# Fitting an antibody to a helix-turn-helix protein

The surface our antibody Fv covers, on a helix-turn-helix protein from Bacteroidota, is mostly helical and rich in arginine, with aromatic side chains near the amino terminus.

Target: MTEENTFLYSIGRNIAKLRRKKGLSQLDVCAEIKMEKPNLSSIENGRQNVTSLTLLKIAKAIGVEVKEFFEI

Starting design: VH: QVQLVQSGAEVKKPGSSVKVSCKASGGTFDDDNVHWVRQAPGQGLEWMGEIIFSNLATDYNQRFKGRVTITADESTSTAYMELSSLRSEDTAVYYCAREFWDVVSYVVDIWGQGTLVTVSS VL: DIVMTQTPLSLSVTPGQPASISCRSSQSLVLYGGLIVLHWYLQKPGQSPQLLIYEVSNRFSGVPDRFSGSGSGTDFTLKISRVEAEDVGVYYCMQSLLGRITFGQGTKLEIK

Here is the predicted structure of the unmutated complex.
Amino acid sequence: MTEENTFLYSIGRNIAKLRRKKGLSQLDVCAEIKMEKPNLSSIENGRQNVTSLTLLKIAKAIGVEVKEFFEI
Amino acid sequence: QVQLVQSGAEVKKPGSSVKVSCKASGGTFDDDNVHWVRQAPGQGLEWMGEIIFSNLATDYNQRFKGRVTITADESTSTAYMELSSLRSEDTAVYYCAREFWDVVSYVVDIWGQGTLVTVSS
Amino acid sequence: DIVMTQTPLSLSVTPGQPASISCRSSQSLVLYGGLIVLHWYLQKPGQSPQLLIYEVSNRFSGVPDRFSGSGSGTDFTLKISRVEAEDVGVYYCMQSLLGRITFGQGTKLEIK
């Protein structure tokens, strides 16, 4: 188990938590930012490294700030 | 209220396969993860693997050495676990369990009723 | 694999007395940002497991406040302040780091 995998898992789970707190499905976010659902699912499960610009797109679609993905 | 309803008990001969189903009732799995856990008589809980329902990706406990296959049917909100090359030590209750998001966390909160699989010669 | 070790494996308690169950992980369960993916389940006789405590110390909905969890890093404890007859069963700690689950061996709680 690596620090990188733990980091990606933590970020992905925070994305999913914030999305669900806003009452949004994965499809809702994917439609907004033109992303494939399996891609968002992989990100939320910590299986994919993402760019900061991708995080910004996701944050805007959810209606949160990017910094919230890094907080508990 | 979502419930996980599993298929009925099975009696199998050594060397055969079993496929257990797990259906979400009163809801759908959507972006939930589904885990399979078994419990041999008088023993503890043993994780077998998971499927991420939204992308169908799987992850397995390597202790089963490729004998387990987990699949899902999105249209029916049903997950499946198939265990092949059955042995007598595979006699167990097999549970599906949902990893569900609540307001503050993802957690495995809802379990199916369990499916007894008996492997006997 | 992360190994989860429970002690004791069996516990016999007089009703009304406290009980304490320890769980140790072979690796830290702390995620980035301080989240700890350690949970407790109770399996009552003849039933499926049910969630008691999630993320170390949070009681799941409907769980009595006599149940409490604590710990950090690799050492975790479930406490029952006053054991009741309905608390009989097998208690499991469980970790879910990276979506890969391992359970402790279980602690059987009985009333004496």

Every structure and outcome here is computed, and none comes from an experiment. Numbering is sequential along each chain. Binder residues are marked VH or VL, and unmarked residues are the target's. Each design is built from and compared with the best so far, its parent.

## 1. VH p.Ile52Phe and p.Asn55Tyr

VH Ile52 rests against target Asn45 and Arg47, while VH Asn55 touches Pro38 and hydrogen-bonds to Ser41. What do aromatic rings do here?

They are expected to reduce affinity. No reliable pose emerges, perhaps because the rings crowd this polar patch.

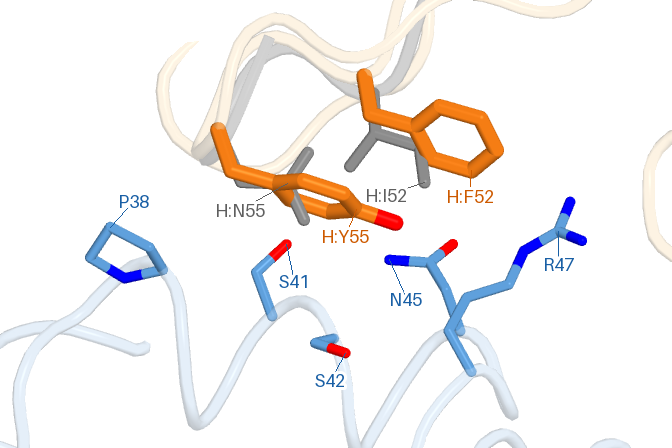
VH p.Asn55Tyr and p.Ile52Phe, old side chains gray and new orange, with target Pro38, Ser41, Asn45 and Arg47 in blue. Throughout, dashed lines are the polar contacts of just the one model drawn; a bond that most other predictions lack is treated as absent in the text.

## 2. VH p.Asp31Gln and p.Ser54Tyr

VH Asp31 forms salt bridges with Arg19 and Arg20, touches Gln26 and lies near the like-charged Glu44. VH Ser54 hydrogen-bonds to Gln26 and Ser41. What follows from replacing both?

A large reduction in affinity is expected. The binder's placement becomes uncertain, plausibly through lost charge pairing, added bulk or both.

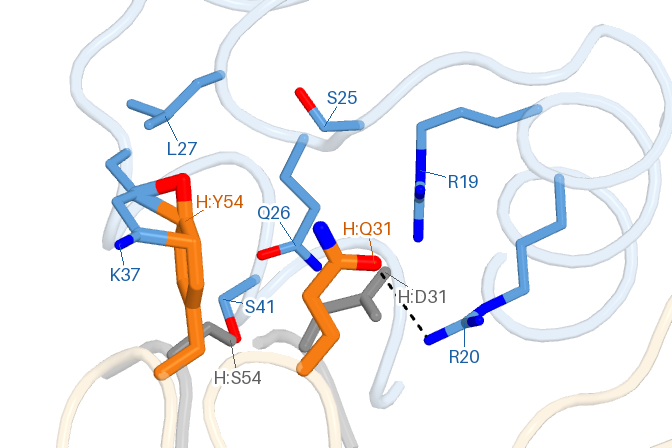
VH p.Ser54Tyr and p.Asp31Gln with target Arg19, Arg20, Gln26 and Ser41.

## 3. VH p.Asp31Ser with VL p.Tyr32Lys

VH Asp31 pairs with those same arginines, and VL Tyr32 lies against Phe7, making a backbone hydrogen bond with Ser10. How do serine and lysine compare?

They are expected to reduce affinity sharply. No dependable complex is predicted. Serine lacks the negative charge, and lysine may suit an aromatic neighbor poorly.

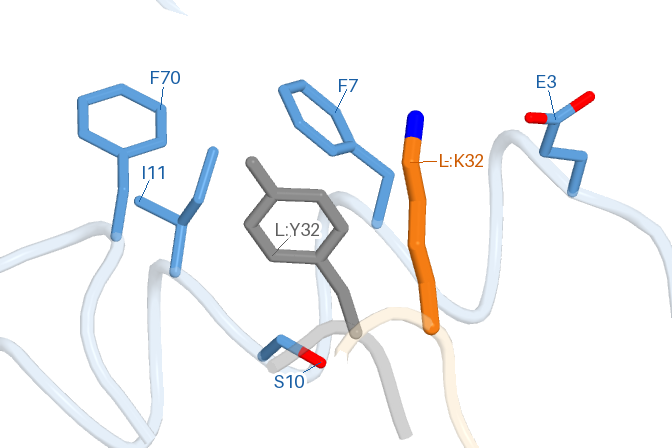
VL p.Tyr32Lys with target Phe7, Ser10 and Ile11.

## 4. VL p.Leu97Phe

VL Leu97, in CDR-L3, contacts target Met1. What does a larger, flatter hydrophobic group bring?

This mutation is expected to enhance affinity, and the design becomes the parent. The ring settles against Thr6, as does VL Leu98, while VH Phe100 reaches Arg20 and VH Val103 reaches Lys21. A helix probably offers firmer support than the chain's tip.

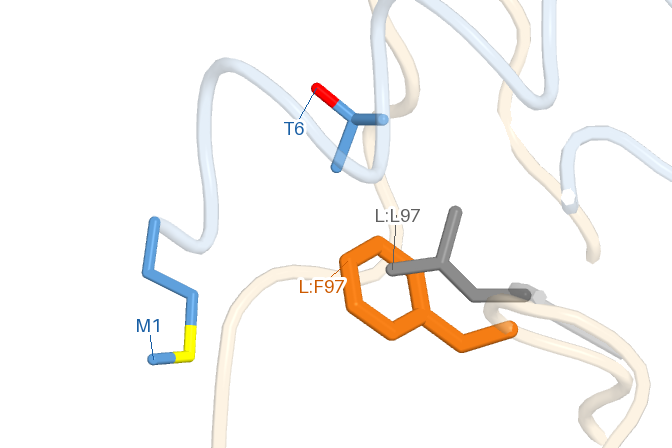
VL p.Leu97Phe with target Met1 and Thr6.

## 5. VH p.Asp30Ser with VL p.Leu35Val and p.Leu98Asp

In this parent, VH Asp30 pairs with Lys37, VL Leu35 grazes Ile72, and VL Leu98 covers Asn5, Thr6 and Tyr9. Where do these mutations lead?

Expected affinity is greatly reduced, with no convincing pose. Putting charge into a packed site may be costly, as may losing the salt bridge.

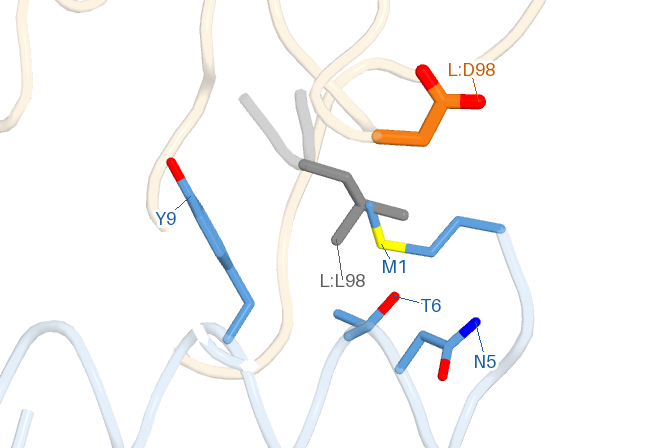
VL p.Leu98Asp with target Asn5, Thr6 and Tyr9.

## 6. VH p.Asn33Thr, p.Glu99Trp and p.Tyr106Ser

VH Asn33 hydrogen-bonds to Asn45, VH Glu99 brushes Tyr9, and VH Tyr106 leans on Arg13. What happens when bulk is redistributed among them?

The combination is expected to reduce affinity severely. Its contacts are unresolved, but threonine may miss the hydrogen bond, and tryptophan removes an acid facing a basic surface.

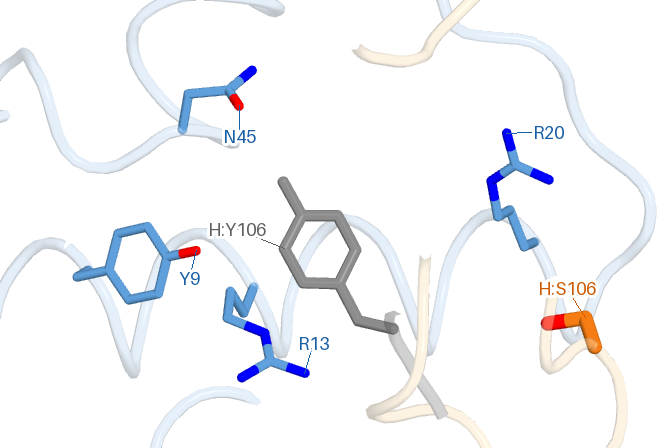
VH p.Tyr106Ser, overlaid on the parent's pose, with target Tyr9 and Arg13.

## 7. VH p.Phe100Asp with VL p.Gly99Leu

VH Phe100 lies against Arg20, and VL Gly99 only skims Tyr9. How would an acid and a leucine fare?

We expect much reduced affinity, and the pose is indeterminate. Although aspartate could in principle pair with arginine, it sacrifices hydrophobic packing, and leucine may not fit where glycine does.

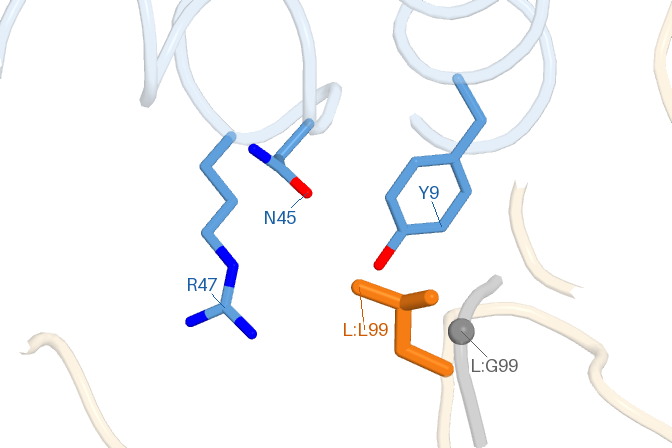
VL p.Gly99Leu with target Tyr9, Asn45 and Arg47.

## 8. VH p.Trp101Ser with VL p.Tyr32Phe

VH Trp101 spans Ala16, Arg20 and Asn45, with a backbone hydrogen bond to Arg20. VL Tyr32 meets Phe7 and Ser10. What does trimming both do?

It is expected to reduce affinity. VL Phe32 preserves the tyrosine's contacts, but VH Ser101 touches only Arg20. VH Phe100 and VH Val103 lose their packing, which VH Glu99's new salt bridge with Arg20 and VH Val104's hold on Arg13 apparently cannot offset.

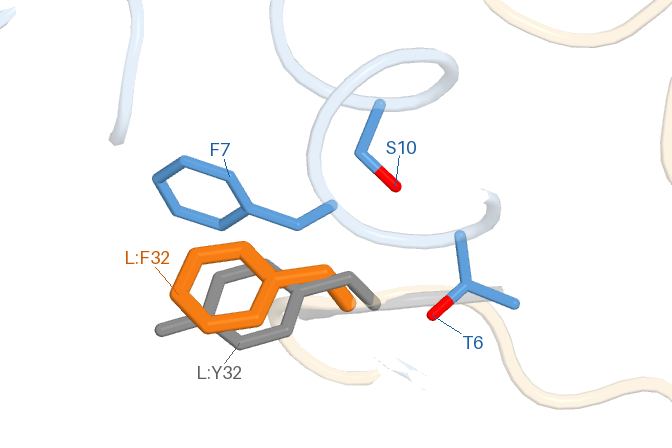
VL p.Tyr32Phe with target Thr6, Phe7 and Ser10.

## 9. VH p.Ser54Leu with VL p.Tyr32Val

VH Ser54 bonds to Gln26 and Ser41, and VL Tyr32 sits on Phe7 and Ser10. What about branched hydrocarbons at both sites?

A steep reduction in affinity is expected, without a trustworthy pose. Leucine has no hydroxyl for hydrogen bonding, and valine probably covers less than the ring.

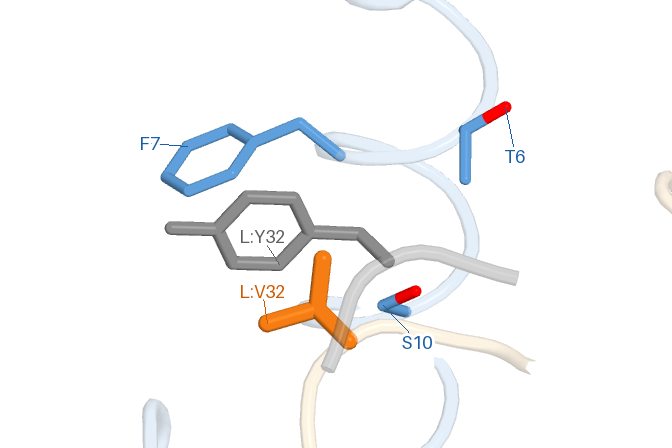
VL p.Tyr32Val with target Phe7 and Ser10.

## 10. VH p.Asp59Glu and p.Trp101Tyr with VL p.Tyr32Gln

VH Asp59 hardly reaches Arg47, VH Trp101 covers Ala16, Arg20 and Asn45, and VL Tyr32 contacts Phe7 and Ser10. How much do these exchanges matter?

Together they are expected to reduce affinity greatly. The geometry is uncertain, leaving the missing VL ring as one possible cause.

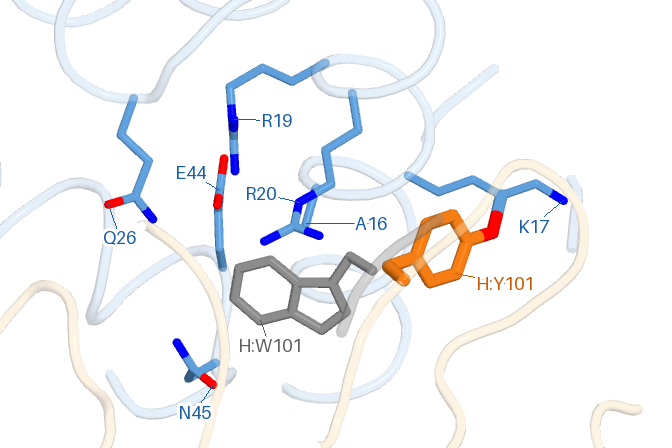
VH p.Trp101Tyr with target Ala16, Arg20 and Asn45.

## 11. VH p.Ser54Glu and p.Tyr106Glu with VL p.Gly33Val

VH Ser54 bonds to Gln26 and Ser41, VH Tyr106 touches Arg13, and VL Gly33 grazes Ile72. How does this basic surface receive extra acids and a valine?

Expected affinity is heavily reduced, and no clear pose results. Overall charge attraction seemingly cannot replace local fit where the parent has small residues.

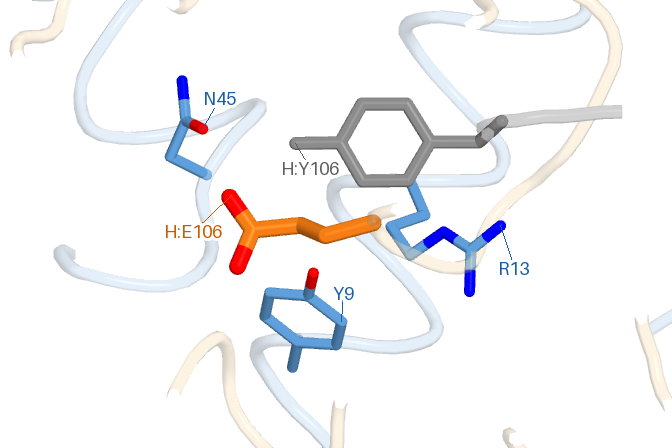
VH p.Tyr106Glu, overlaid on the parent's pose, with target Tyr9 and Arg13.

## 12. VH p.Phe100Tyr and p.Tyr106Lys with VL p.Phe60Ala

VH Phe100 contacts Arg20 and VH Tyr106 contacts Arg13, while VL Phe60 has no lasting target partner. Which way does the balance tip?

Affinity is expected to stay about level. VH Tyr100 disengages, VL Ala60 remains apart, and VH Lys106 meets Tyr9 near the like-charged Arg13. New backbone hydrogen bonds from VH Val104 and VH Ser105 to Arg13 may offset that repulsion and the lost Lys37 salt bridge.

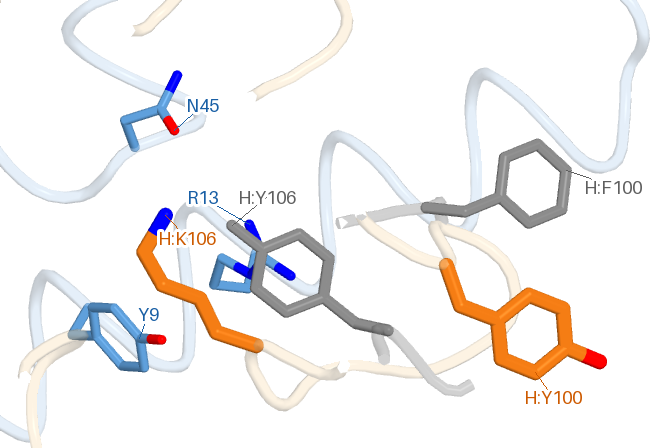
VH p.Tyr106Lys and p.Phe100Tyr with target Tyr9 and Arg13, the parent overlaid on the new pose.

## 13. VH p.Asp31Trp and p.Asp59Glu with VL p.Tyr32Phe

VH Asp31 bridges Arg19 and Arg20, VH Asp59 brushes Arg47, and VL Tyr32 meets Phe7 and Ser10. What would you predict?

This design is expected to reduce affinity markedly, and it cannot be placed reliably. As in designs 2 and 3, losing VH Asp31's charge is a likely contributor, though never tested alone.

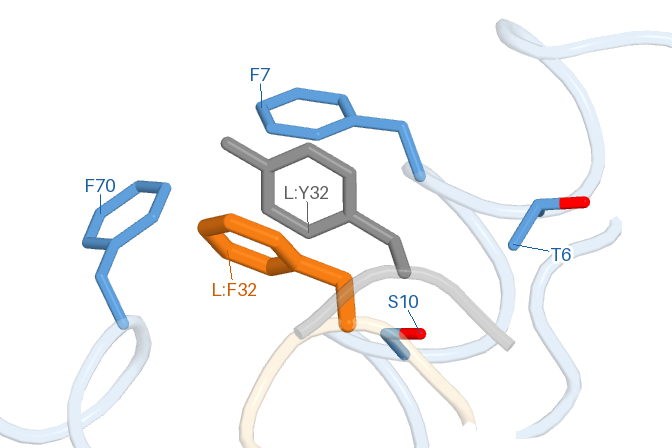
VL p.Tyr32Phe with target Phe7, Ser10 and Phe70.

## 14. VH p.Trp101Phe and p.Val103Asp with VL p.Leu31Val

VH Trp101 covers Ala16, Arg20 and Asn45, VH Val103 touches Lys21, and VL Leu31 meets Thr6 and Tyr9. What comes of smaller hydrophobic groups and an added acid?

Reduced affinity is expected. VH Phe101 contacts Lys17 and Arg20, and VL Val31 keeps the leucine's partners. VH Asp103 finds no stable partner, so packing may be surrendered for nothing.

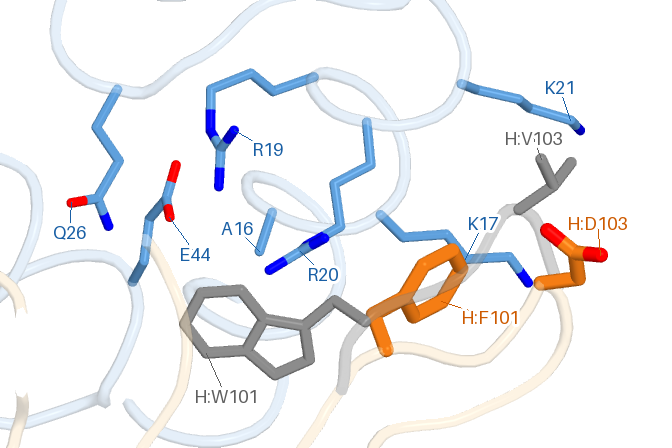
VH p.Trp101Phe and p.Val103Asp with target Lys17, Arg20 and Lys21.

## 15. VH p.Ser54Leu and p.Val104Asp with VL p.Gly99Trp

VH Ser54 bonds to Gln26 and Ser41, while VH Val104 just reaches Lys17 and VL Gly99 skims Tyr9. How does this trio do?

It is expected to reduce affinity substantially. With no settled pose we can only infer why, but enlarging the serine and glycine echoes designs 9 and 7.

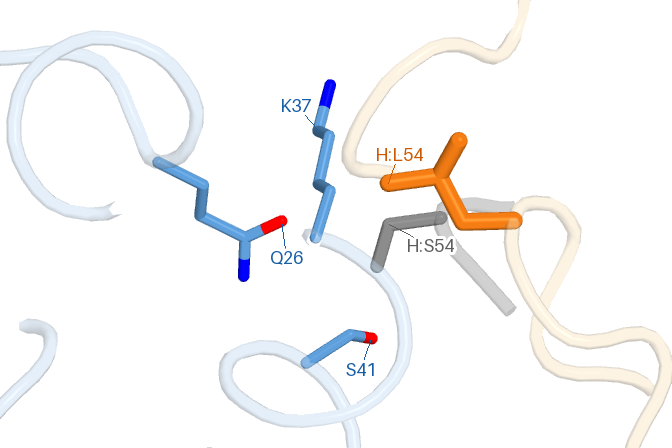
VH p.Ser54Leu with target Gln26, Lys37 and Ser41.

## 16. VH p.Trp101Tyr with VL p.Leu31Tyr and p.Phe97His

VH Trp101 spans Ala16, Arg20 and Asn45, VL Leu31 contacts Thr6 and Tyr9, and VL Phe97 touches Thr6. What if each receives a new ring?

Little change in affinity is expected. VH Tyr101 retains Arg20, VL Tyr31 keeps the leucine's partners, and VL His97 turns to Met1. VH Val104 engages Arg13 and Asn14, perhaps compensating for contacts lost at Arg20, Lys21 and Ser10.

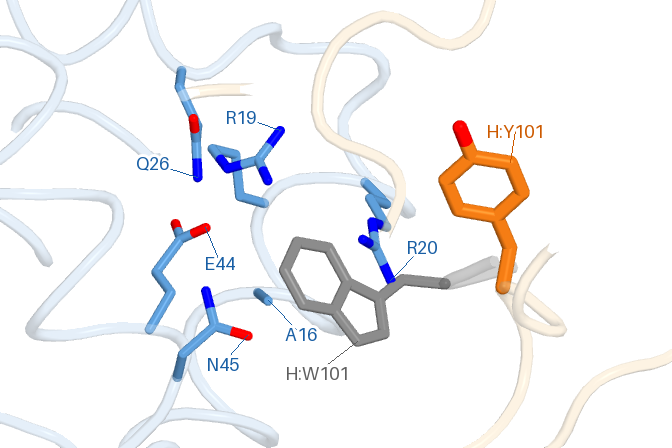
VH p.Trp101Tyr with target Ala16, Arg20 and Asn45.

## 17. VH p.Glu99Asp, p.Tyr106Ala and p.Val108Leu

Within CDR-H3, VH Glu99 grazes Tyr9, VH Tyr106 rests on Arg13, and VH Val108 makes no lasting target contact. What if the first two shrink and the third grows?

Enhanced affinity is expected, making this the parent. VH Asp99 forms a salt bridge with Arg13, VH Ala106 only brushes Tyr9 and Arg13, and VH Leu108 stays apart. VH Val104 gains Ser10 packing and a backbone hydrogen bond with Arg13, though some Arg20 and Lys21 contacts go. The mutations may jointly let the loop close around Arg13.

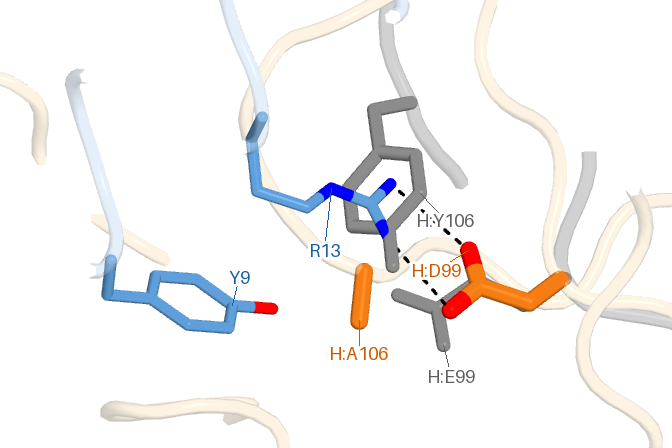
VH p.Tyr106Ala and p.Glu99Asp with target Tyr9 and Arg13, the previous parent overlaid on the new pose.

## 18. VH p.Phe100Leu and p.Trp101Pro

VH Phe100 now makes a backbone hydrogen bond with Arg13, and VH Trp101 covers Arg13, Ala16, Arg20 and Asn45. What happens without these aromatics?

The pair is expected to enhance affinity, and both mutations are kept. VH Leu100 lies against Arg20, while VH Pro101 touches Ala16 and Arg20 and shares a main-chain hydrogen bond with Lys17. VH Asp102 gains a salt bridge with Arg20 as VH Asp32 loses one. Proline's rigidity may help shape the loop to the helix, though its effect cannot be separated from leucine's.

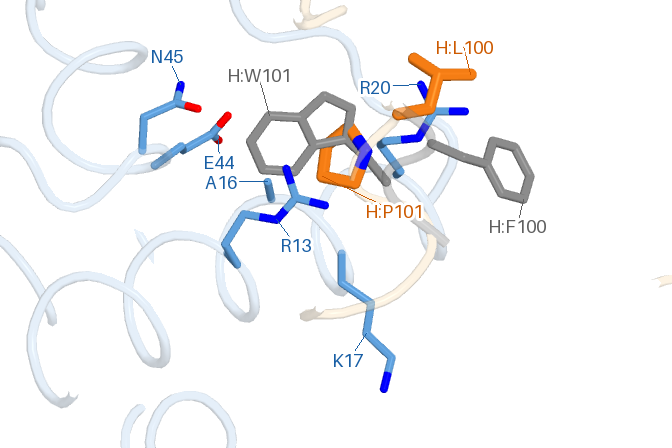
VH p.Trp101Pro and p.Phe100Leu with target Arg13, Ala16, Lys17 and Arg20.

## What the target asks of a binder

Design 18 is the best overall, with predicted affinity far above the start. It carries VL p.Leu97Phe and VH p.Glu99Asp, p.Phe100Leu, p.Trp101Pro, p.Tyr106Ala and p.Val108Leu.

Final design: VH: QVQLVQSGAEVKKPGSSVKVSCKASGGTFDDDNVHWVRQAPGQGLEWMGEIIFSNLATDYNQRFKGRVTITADESTSTAYMELSSLRSEDTAVYYCARDLPDVVSAVLDIWGQGTLVTVSS VL: DIVMTQTPLSLSVTPGQPASISCRSSQSLVLYGGLIVLHWYLQKPGQSPQLLIYEVSNRFSGVPDRFSGSGSGTDFTLKISRVEAEDVGVYYCMQSFLGRITFGQGTKLEIK

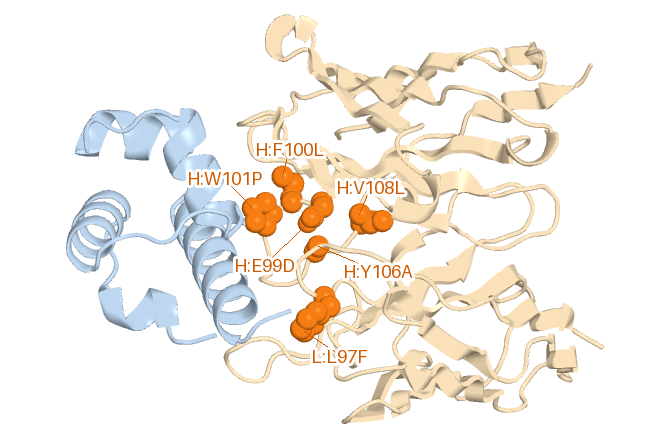
The final complex, target pale blue and binder pale orange, with side chains changed from the start as orange spheres.

The predictions favor acids placed where they can pair: VH Asp31 with Arg19 and Arg20, VH Asp99 with Arg13, VH Asp102 with Arg20, and VH Asp30 and VH Glu74 with Lys37. They favor compact polar residues too, with VH Asn33 facing Asn45, VH Ser54 facing Gln26 and Ser41, and VH Asn55 facing Ser41.

In CDR-H3, shape appears to matter more than bulk. VH Leu100 and VH Pro101 fit against Arg20, while VH residues 103 to 105 make backbone hydrogen bonds with Arg13. The target's amino-terminal helix is best matched by hydrophobic groups: leucines at VL 31 and 98 and rings at VL 32 and 97.

The predictions discourage removing VH Asp31, enlarging VH Ser54 or VL Gly99, removing the ring at VL 32, and replacing hydrophobic packing with acids. Those cautions rest on combined mutations, since only VL p.Leu97Phe is tested alone.